# Shaping a nanobody against MlaC

The target is the phospholipid-binding protein MlaC from Gammaproteobacteria.

Target sequence: MMFSFFIAVMSLFQTVNAQEDPVSVIKNTSDQLFKTLKEQKTVLKKDPNKVYGIVENILVPRFDFGTISQWVMGRSWRTATPAQRDEFTAEFKRLLINTYAGVLLDYSDEKLNVLPLPPNAAKGDEVTVRSEIISKDRPPIAINYSMIKANNRWMVYDVSVEGVSIVANYRSEIRELVSRNGIDGMIKVIKSKNK

Starting nanobody, numbered sequentially rather than by an antibody scheme: QVQLQESGGGLVQAGESLRLSCAASGGTFSSNGMGWFRQAPGKEREFVASISSSLGTTYAMDFVKGRFTISRDNSKNTLYLQMNSLKPEDTAVYYCAAGLLPLVIRSNSRGAYWGQGTQVTVSS

Predicted starting complex, target first:
């Protein structure tokens, strides 16, 4: 009786007192997300708005969209008004969720293998967490998370797929749109994709 | 998985046009960034043009800009490359590629899906 109680109490204290390390952030967030998506997969395939809500509630709190938006806008960030920055950040977040929610649902049956960090990798305030999607019928797909420690929390500011940065890709597209349409025109294009 | 089949290649004279097609099956065509690559004999495969699935933004290398136009028709699950003002230097096997995600395709990544290629030969 006392032995079982001590084990349960120690387990609870460990989870309450631990700050999530960057590997745990990725593993726990992805486990929660994929479990939720997998359990409801048939219903969610018929209702994209519910997929959006699940992704926004589980995944988005671990992303630094302020930093992401600044990087994606590049030089245009400095000339943008506060209202333009806020609108871009909101619409770009919506675009990313809309674009990748279906993909996340489709991969929810696959296994994500989150790799351990090299020694001393998390000593600073930036780290890369490496992972792979494991499939029966194809080679593993490498997915790496660039993370920064801000306000004593590890946050994702970039994701790369087989070495290709999502942030760098969008930065190129956004620069092209701003060049053609200006900042307001670029935001209007994003809003049209989000309808 | 996504399967890609190129068509529309052939032998043409310099200055003529060709339209390449890439039919996709077995996947969600609209969710993949799509692109065209080419490989001349004895050279490495090189990027030609791409179109993103998220914003529909196109990108083409300077050596084909103004002459080649990439487009996609999601209702037919088909990617196109309209090649105008063809030059002998454009002679190559042209490959269709689909990215693993809606990302813009930039290189010969291990995770991309590839077609078998279609030969384009431009004579003087």
């Amino acid at each position: 009786m006392m032995f079982s109680f001590f084990i349960a109490v120690m387990s609870l204290f460990q989870t309450v007192n631990a700050q999530e390390d960057p590997v745990s952030v990725i593993k726990n967030t992805s486990d929660q997300l994929f479990k939720t998506l997998k359990e409801q997969k048939t219903v969610l395939k018929k209702d994209p708005n519910k997929v959006y809500g699940i992704v926004e509630n589980i995944l988005v709190p671990r992303f630094d969209f302020g930093t992401i938006s600044q990087w994606v806008m590049g030089r245009s960030w400095r000339t943008a008004t506060p209202a333009q920055r806020d609108e871009f950040t909101a619409e770009f977040k919506r675009l990313l969720i809309n674009t990748y929610a279906g993909v996340l649902l489709d991969y929810s049956d696959e296994k994500l293998n989150v790799l351990p960090l090299p020694p001393n990798a998390a000593k600073g305030d930036e780290v890369t967490v490496r992972s792979e999607i494991i499939s029966k019928d194809r080679p593993p797909i490498a997915i790496n998370y660039s993370m920064i420690k801000a306000n004593n929390r590890w946050m994702v500011y970039d994701v790369s797929v087989e070495g290709v940065s999502i942030v760098a890709n969008y930065r190129s597209e956004i620069r092209e749109l701003v060049s053609r349409n200006g900042i307001d025109g670029m935001i209007k294009v994003i809003k049209s994709k989000n309808k | 998985q996504v399967q890609l089949q190129e068509s529309g290649g052939g032998l043409v004279q310099a200055g003529e046009s060709l339209r390449l097609s890439c039919a996709a099956s077995g996947g969600t065509f609209s969710s993949n960034g799509m692109g065209w690559f080419r490989q001349a004999p004895g050279k490495e495969r090189e990027f030609v043009a791409s179109i993103s699935s998220s914003l529909g933004t196109t990108y083409a290398m300077d050596f084909v800009k103004g002459r080649f136009t990439i487009s996609r028709d999601n209702s037919k699950n088909t990617l196109y490359l309209q090649m105008n003002s063809l030059k002998p230097e454009d002679t190559a096997v042209y490959y269709c590629a689909a990215g693993l995600l809606p990302l813009v395709i930039r290189s010969n990544s291990r995770g991309a899906y590839w077609g078998q290629g279609t030969q384009v030969t431009v004579s003087s």

Every structure here, and every verdict on whether binding rises, falls or holds, is computed rather than measured.

## Round 1: Leu55 to His, Leu101 to Ile

In the binder's CDR2, Leu55 rests against target Leu95, Tyr170, Glu173 and Leu177. In CDR3, Leu101 meets target Tyr100, Val103 and Val161. The way I see it, substituting histidine and isoleucine is a predicted loss for binding, so the starting design remains the incumbent.

No reliable pose emerges. Polar histidine may suit a largely greasy patch poorly, but either substitution could be responsible.

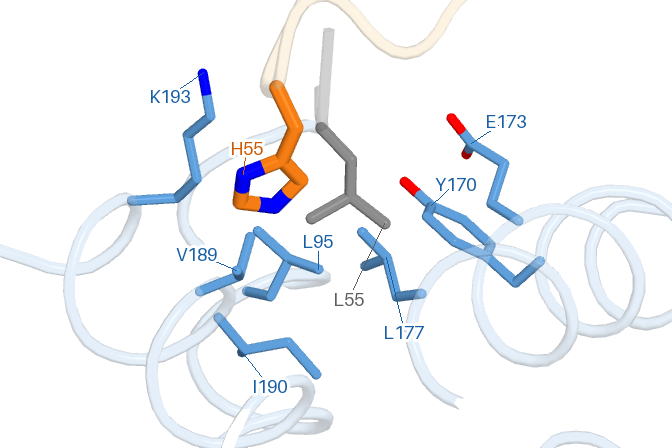
Leu55 to His overlaid on the earlier pose, with the old side chain gray, the new one orange and target residues, including Leu95, Tyr170 and Leu177, blue. These views use one predicted model apiece and draw its polar contacts as dashes; only those that persist from model to model count as bonds in the text.

## Round 2: Ser54 to Glu, Leu103 to Phe

Ser54 in CDR2 hydrogen-bonds to target Tyr170, while Leu103 in CDR3 leans on target Ile166. Placing glutamate and phenylalanine in the binder is expected to lower affinity for the target.

The variant cannot be placed with confidence. Both side chains grow, so crowding is plausible, though no contacts confirm it.

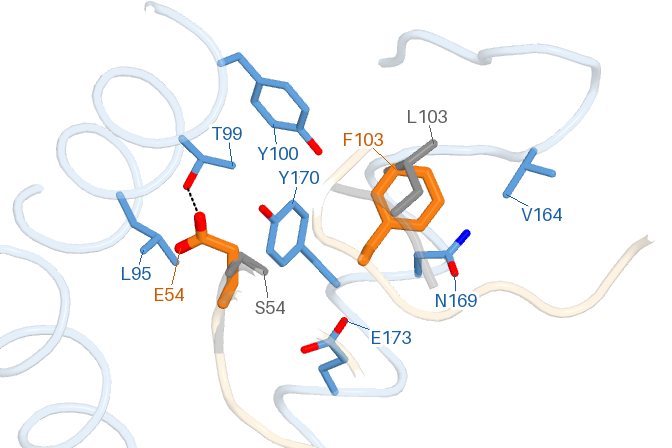
Ser54 to Glu and Leu103 to Phe, with target residues including Thr99, Val164 and Tyr170.

## Round 3: Gly56 to Trp, Arg106 to Tyr

Gly56 in CDR2 only grazes target Lys193, as Arg106 in CDR3 does target Ser172. Introducing two aromatic residues within these binding loops is predicted to disfavor binding.

The pose is again uncertain, leaving the loss unexplained.

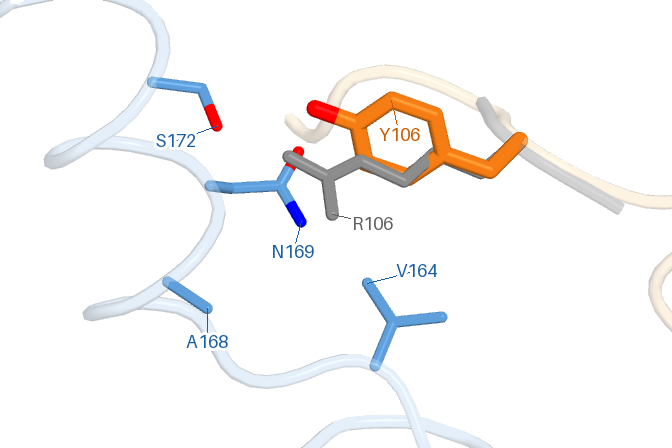
Arg106 to Tyr, with target Val164, Ala168, Asn169 and Ser172.

## Round 4: Ser54 to Gly, Leu103 to Arg

Binder Ser54 and Leu103 still contact target Tyr170 and Ile166, respectively. This time it is glycine and arginine that are evaluated, and the result is modelled as a far tighter binder. It becomes the incumbent.

The pose shifts. Binder Gly54 skims target Leu95, Thr99 and Lys193, and binder Arg103 lies against target Val164. Binder Gln1 gains a hydrogen bond to target Glu110, while binder Thr28 engages target Gly102 and Asp106. Removing a side chain may let the nanobody settle differently, although this round cannot divide the credit.

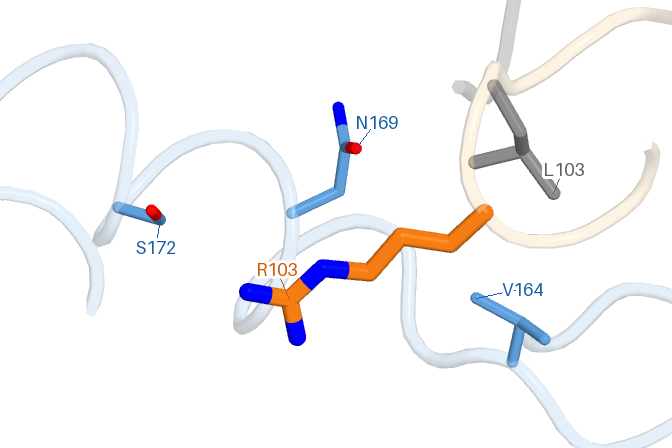
Leu103 to Arg, with the old binder overlaid on the new pose, beside target Val164, Asn169 and Ser172.

## Round 5: Asn32 to Tyr

Asn32 in CDR1 has no consistent partner on the target. As I read the prediction, Asn32 to Tyr is a large gain for binding, and it is carried forward.

The new ring packs against target Val103, probably covering a hydrophobic spot on the helix that asparagine leaves exposed. Elsewhere, binder Pro102 gains contact with target Asn169, while binder Tyr113 loses its hydrogen bond to target Arg138.

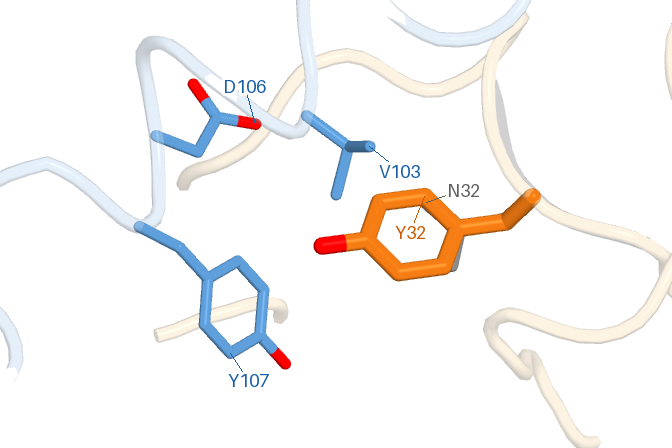
Asn32 to Tyr, with target Val103, Asp106 and Tyr107.

## Round 6: Ser53 to Phe

Ser53 in CDR2 lightly brushes target Thr99, Tyr100 and Tyr170. Ser53 to Phe in the binder is expected to lower affinity sharply.

Phenylalanine presses against those same residues, but binder Thr28 loses its hydrogen bond to the backbone of target Gly102. The ring may act as a wedge, adding local contact at the expense of the wider fit.

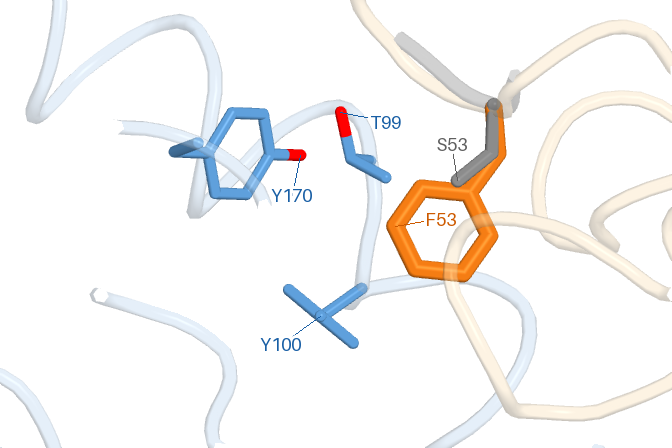
Ser53 to Phe, with target Thr99, Tyr100 and Tyr170.

## Round 7: Leu55 to Ala

Binder Leu55 nestles among target Leu95, Tyr170, Glu173 and Leu177. Leu55 to Ala within the binding region is computed to disfavor binding strongly.

No dependable pose is found. Since this substitution comes alone, leucine looks like a hydrophobic anchor that alanine is too short to replace.

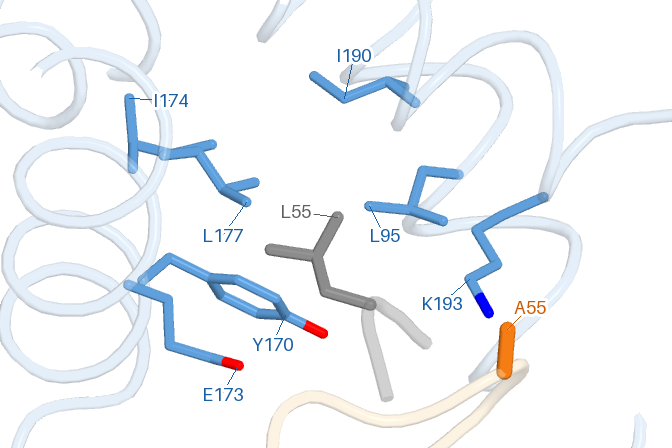
Leu55 to Ala overlaid on the earlier pose, with target residues including Leu95, Tyr170 and Leu177.

## Round 8: Ser53 to Ala

Binder Ser53 sits just within reach of target Thr99, Tyr100 and Tyr170. It is alanine that is evaluated here, and the variant is predicted to bind about as tightly as the incumbent, which stays.

Alanine makes only glancing contact with target Thr99 and Tyr170. Taken with round 6, this suggests that small size matters more here than the hydroxyl.

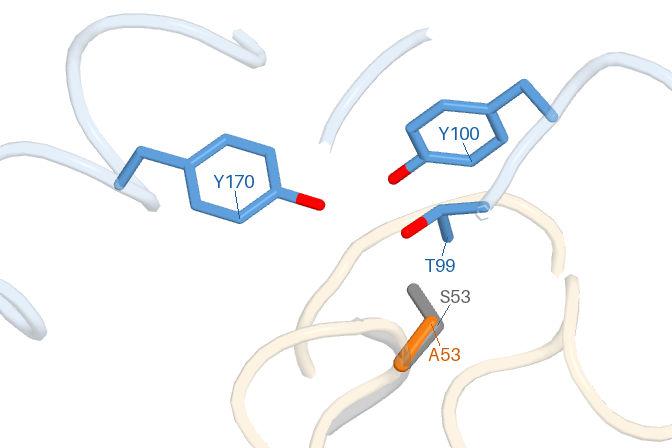
Ser53 to Ala, with target Thr99, Tyr100 and Tyr170.

## Round 9: Tyr32 to Asn, Leu100 to Tyr

Binder Tyr32 covers target Val103, and Leu100 in CDR3 touches target Val103, Tyr107 and Val161. The way I see it, this pair is a large predicted loss for binding.

The restored asparagine finds no lasting contact, while the binder's new Tyr100 meets target Ile141 and Val161. Undoing round 5 probably explains much of the loss, so the effect at position 100 remains unclear.

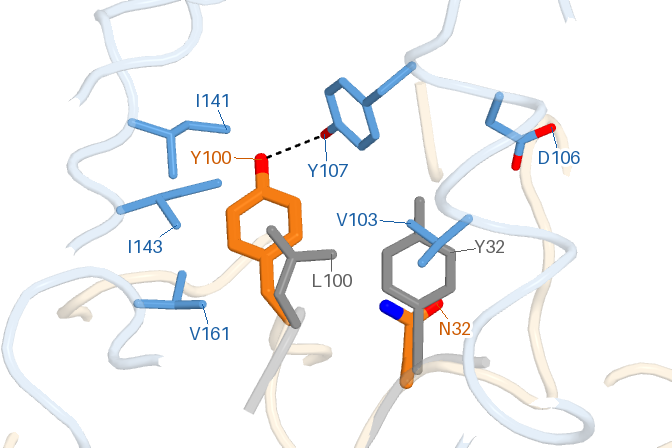
Tyr32 to Asn and Leu100 to Tyr, with target residues including Val103, Ile141 and Val161.

## Round 10: Gly54 to Thr

Binder Gly54 scarcely reaches target Leu95, Thr99 and Lys193. Gly54 to Thr is expected to lower affinity for the target.

Threonine packs against target Leu95, Thr99 and Tyr170, but neighboring binder Leu55 loses its own contact with that tyrosine. A side chain here may crowd the loop out of its preferred seat.

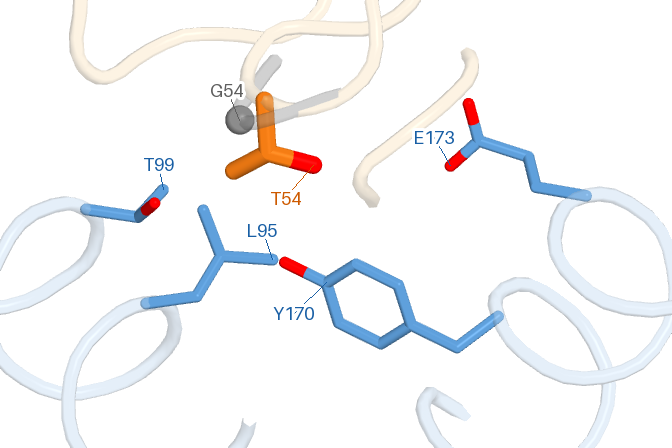
Gly54 to Thr, with target Leu95, Thr99, Tyr170 and Glu173.

## Round 11: Ser53 to Arg, Arg110 to Tyr

Binder Ser53 grazes target Thr99, Tyr100 and Tyr170, while Arg110 in CDR3 forms a salt bridge with target Glu162. Together, these substitutions within the binding region strongly disfavor modelled binding.

Binder Arg53 hydrogen-bonds to target Tyr100, but binder Tyr110 has no stable partner, and binder Thr28 loses hydrogen bonds to target Gly102 and Asp106. Both bulk at position 53 and the missing salt bridge could contribute.

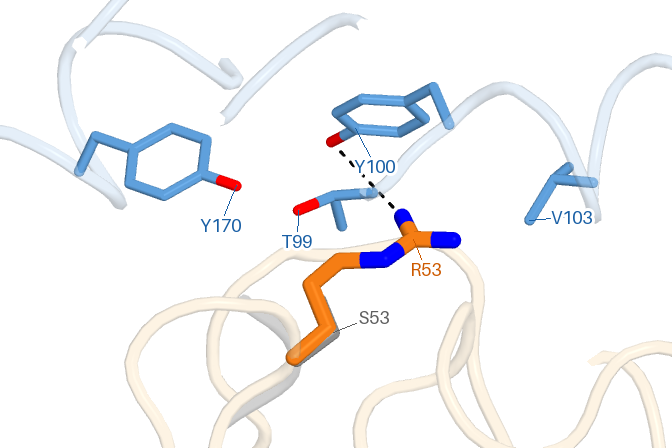
Ser53 to Arg, with target Thr99, Tyr100, Val103 and Tyr170.

## Round 12: Ser52 to Ala

Ser52 in CDR2 hydrogen-bonds to target Glu173. It is the removal of its hydroxyl that is evaluated, and the result is a predicted looser binder than the incumbent.

Alanine hardly reaches the glutamate. Binder Arg103 gains a salt bridge to it, apparently without making up for the lost hydrogen bond.

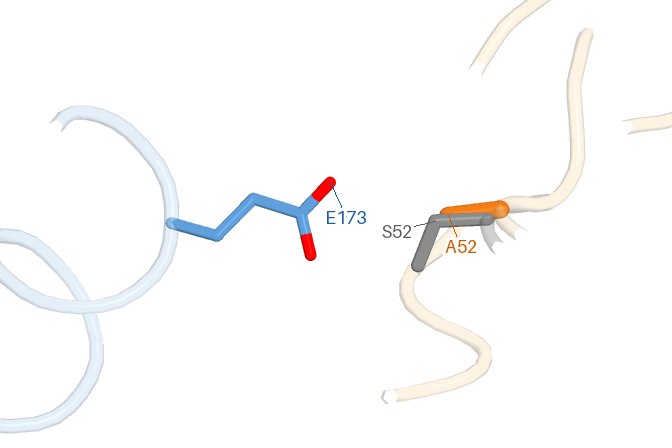
Ser52 to Ala, with target Glu173.

## Round 13: Tyr32 to Phe, Gly54 to Asp

Binder Tyr32 rests on target Val103, and binder Gly54 skims target Leu95, Thr99 and Lys193. To my eye, the computed result of these substitutions is a heavy loss for binding.

Binder Phe32 holds no persistent contact. Binder Asp54 hydrogen-bonds to target Thr99 and Tyr170 but brings negative charge close to target Glu173. Repulsion, crowding and the lost tyrosine contact are all plausible causes.

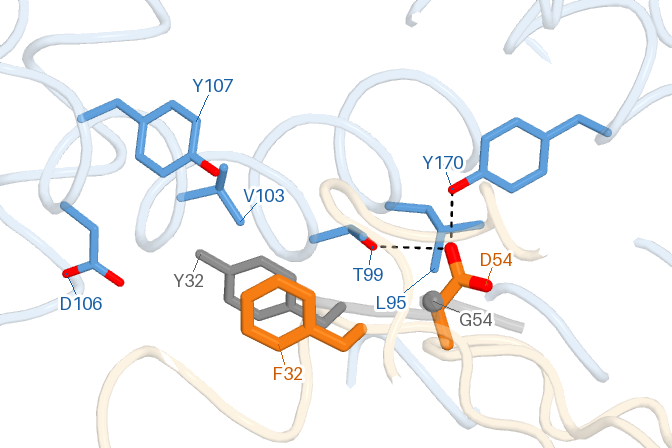
Tyr32 to Phe and Gly54 to Asp, with target residues including Thr99, Val103 and Tyr170.

## Round 14: Gly111 to Pro

Gly111 in CDR3 makes faint contact with target Arg138 and Ile141. Gly111 to Pro in the binder is expected to lower affinity.

Proline does not engage the target steadily, and binder Arg110 and Tyr113 lose their packing against target Glu162 and Arg138, respectively. Its rigid backbone may bend the loop and misplace these neighbors.

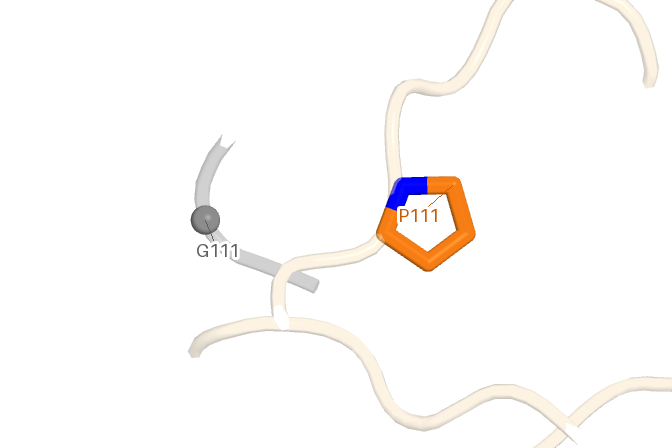
Gly111 to Pro, with the old binder overlaid on the new pose and no target residue close enough to draw.

## Round 15: Ser52 to Thr, Pro102 to Gly

Binder Ser52 hydrogen-bonds to target Glu173, and Pro102 in CDR3 lies against target Asn169 and Tyr170. This pair within the binding region is predicted to favor binding, giving a new incumbent.

Binder Thr52 keeps the hydrogen bond and adds packing against the glutamate, while binder Gly102 merely brushes target Tyr100. Binder Ser31 and Ser53 gain contacts with that tyrosine, though binder Leu55 and Leu100 shed some packing. Threonine's methyl group, a more flexible CDR3, or both may be responsible.

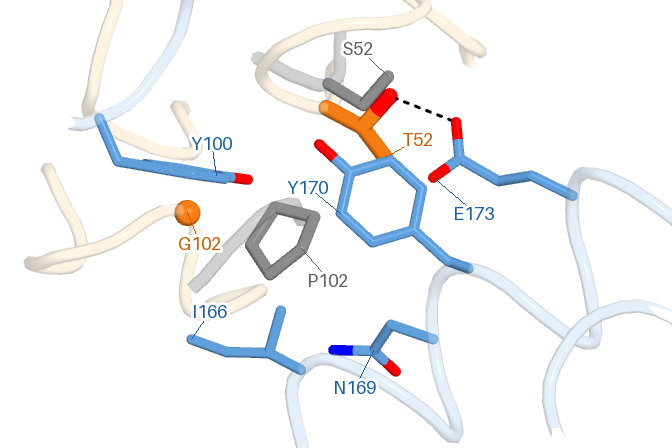
Ser52 to Thr and Pro102 to Gly, with target residues including Tyr100, Tyr170 and Glu173.

## Round 16: Gly54 to Ala

Binder Gly54 now lightly touches target Leu95, Thr99, Tyr170 and Lys193. It is a single added methyl group that is evaluated, and the variant is modelled as a looser binder than the incumbent.

Alanine packs against target Leu95, Thr99 and Tyr170, while binder Gln1, Thr28 and Ser31 each lose packing. As in round 10, filling this space seems to disturb the fit elsewhere.

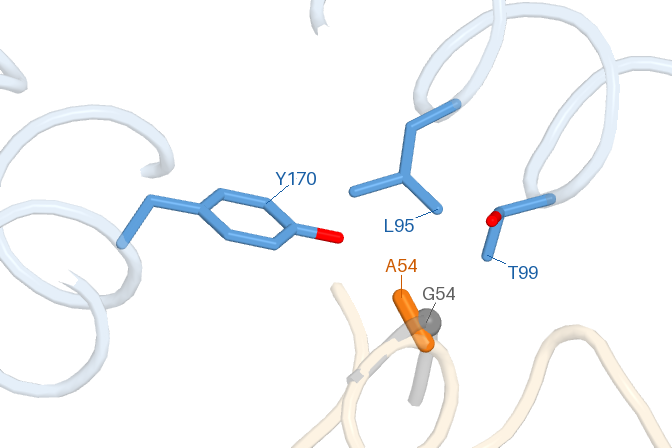
Gly54 to Ala, with target Leu95, Thr99 and Tyr170.

## Round 17: Ser31 to Gln, Tyr32 to His

In CDR1, Ser31 hydrogen-bonds to the backbone of target Thr99 and touches target Tyr100 and Val103. Binder Tyr32 shares that valine and hydrogen-bonds to target Tyr107. The way I see it, the pair is a large predicted loss for binding.

Glutamine keeps the packing but not the backbone bond, and histidine makes no lasting contact. Binder Gln1 also loses its bond to target Glu110. Either substitution could loosen CDR1's hold on the helix.

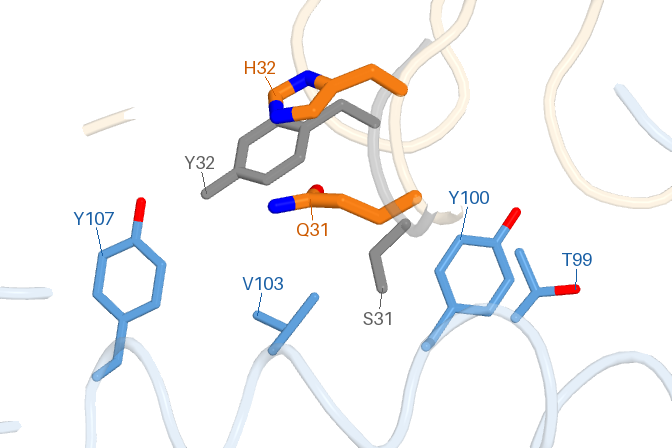
Ser31 to Gln and Tyr32 to His, with target Thr99, Tyr100, Val103 and Tyr107.

## What MlaC wants from a binder

The best design comes from round 15 and is predicted to bind far better than the start, with a confidently modelled interface. It carries Asn32 to Tyr, Ser52 to Thr, Ser54 to Gly, Pro102 to Gly and Leu103 to Arg.

Final sequence: QVQLQESGGGLVQAGESLRLSCAASGGTFSSYGMGWFRQAPGKEREFVASITSGLGTTYAMDFVKGRFTISRDNSKNTLYLQMNSLKPEDTAVYYCAAGLLGRVIRSNSRGAYWGQGTQVTVSS

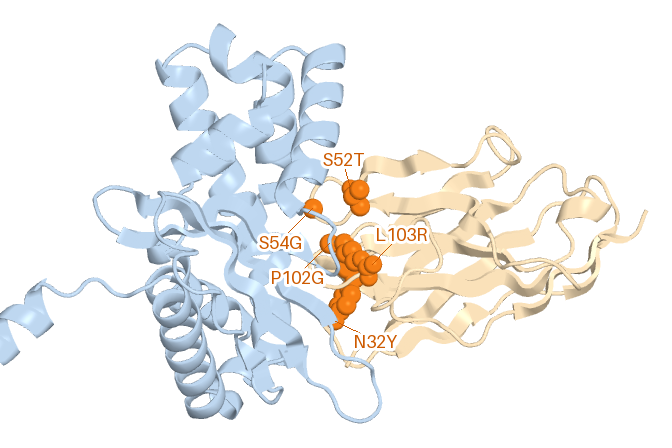
The whole final complex, with the target pale blue, the binder pale orange and side chains that differ from the start as orange spheres.

In CDR1, the predictions favor tyrosine at position 32 against target Val103 and Tyr107, with the binder's small, polar Thr28 and Ser31 bonding along the same helix. In CDR2, they favor hydrophobic Leu55 against target Leu95 and Tyr170, a small residue at 53, glycine at 54, and a hydroxyl at 52, which joins binder Thr57 in bonding to target Glu173.

In CDR3, the favored design sets Leu100 and Leu101 against target Tyr100, Tyr107, Ile141 and Val161. Binder Arg103 and Arg110 lie by acidic target Glu162, binder Ala112 and Tyr113 hold target Arg138, and framework Gln1 adds hydrogen bonds. None of these residues is tested alone, so their individual worth is less certain.

The predictions argue against bulk at binder position 53, side chains at 54, shortening Leu55, removing the hydroxyl at 52 and proline at 111. They favor preserving the fit of all three loops over adding contacts at any one spot.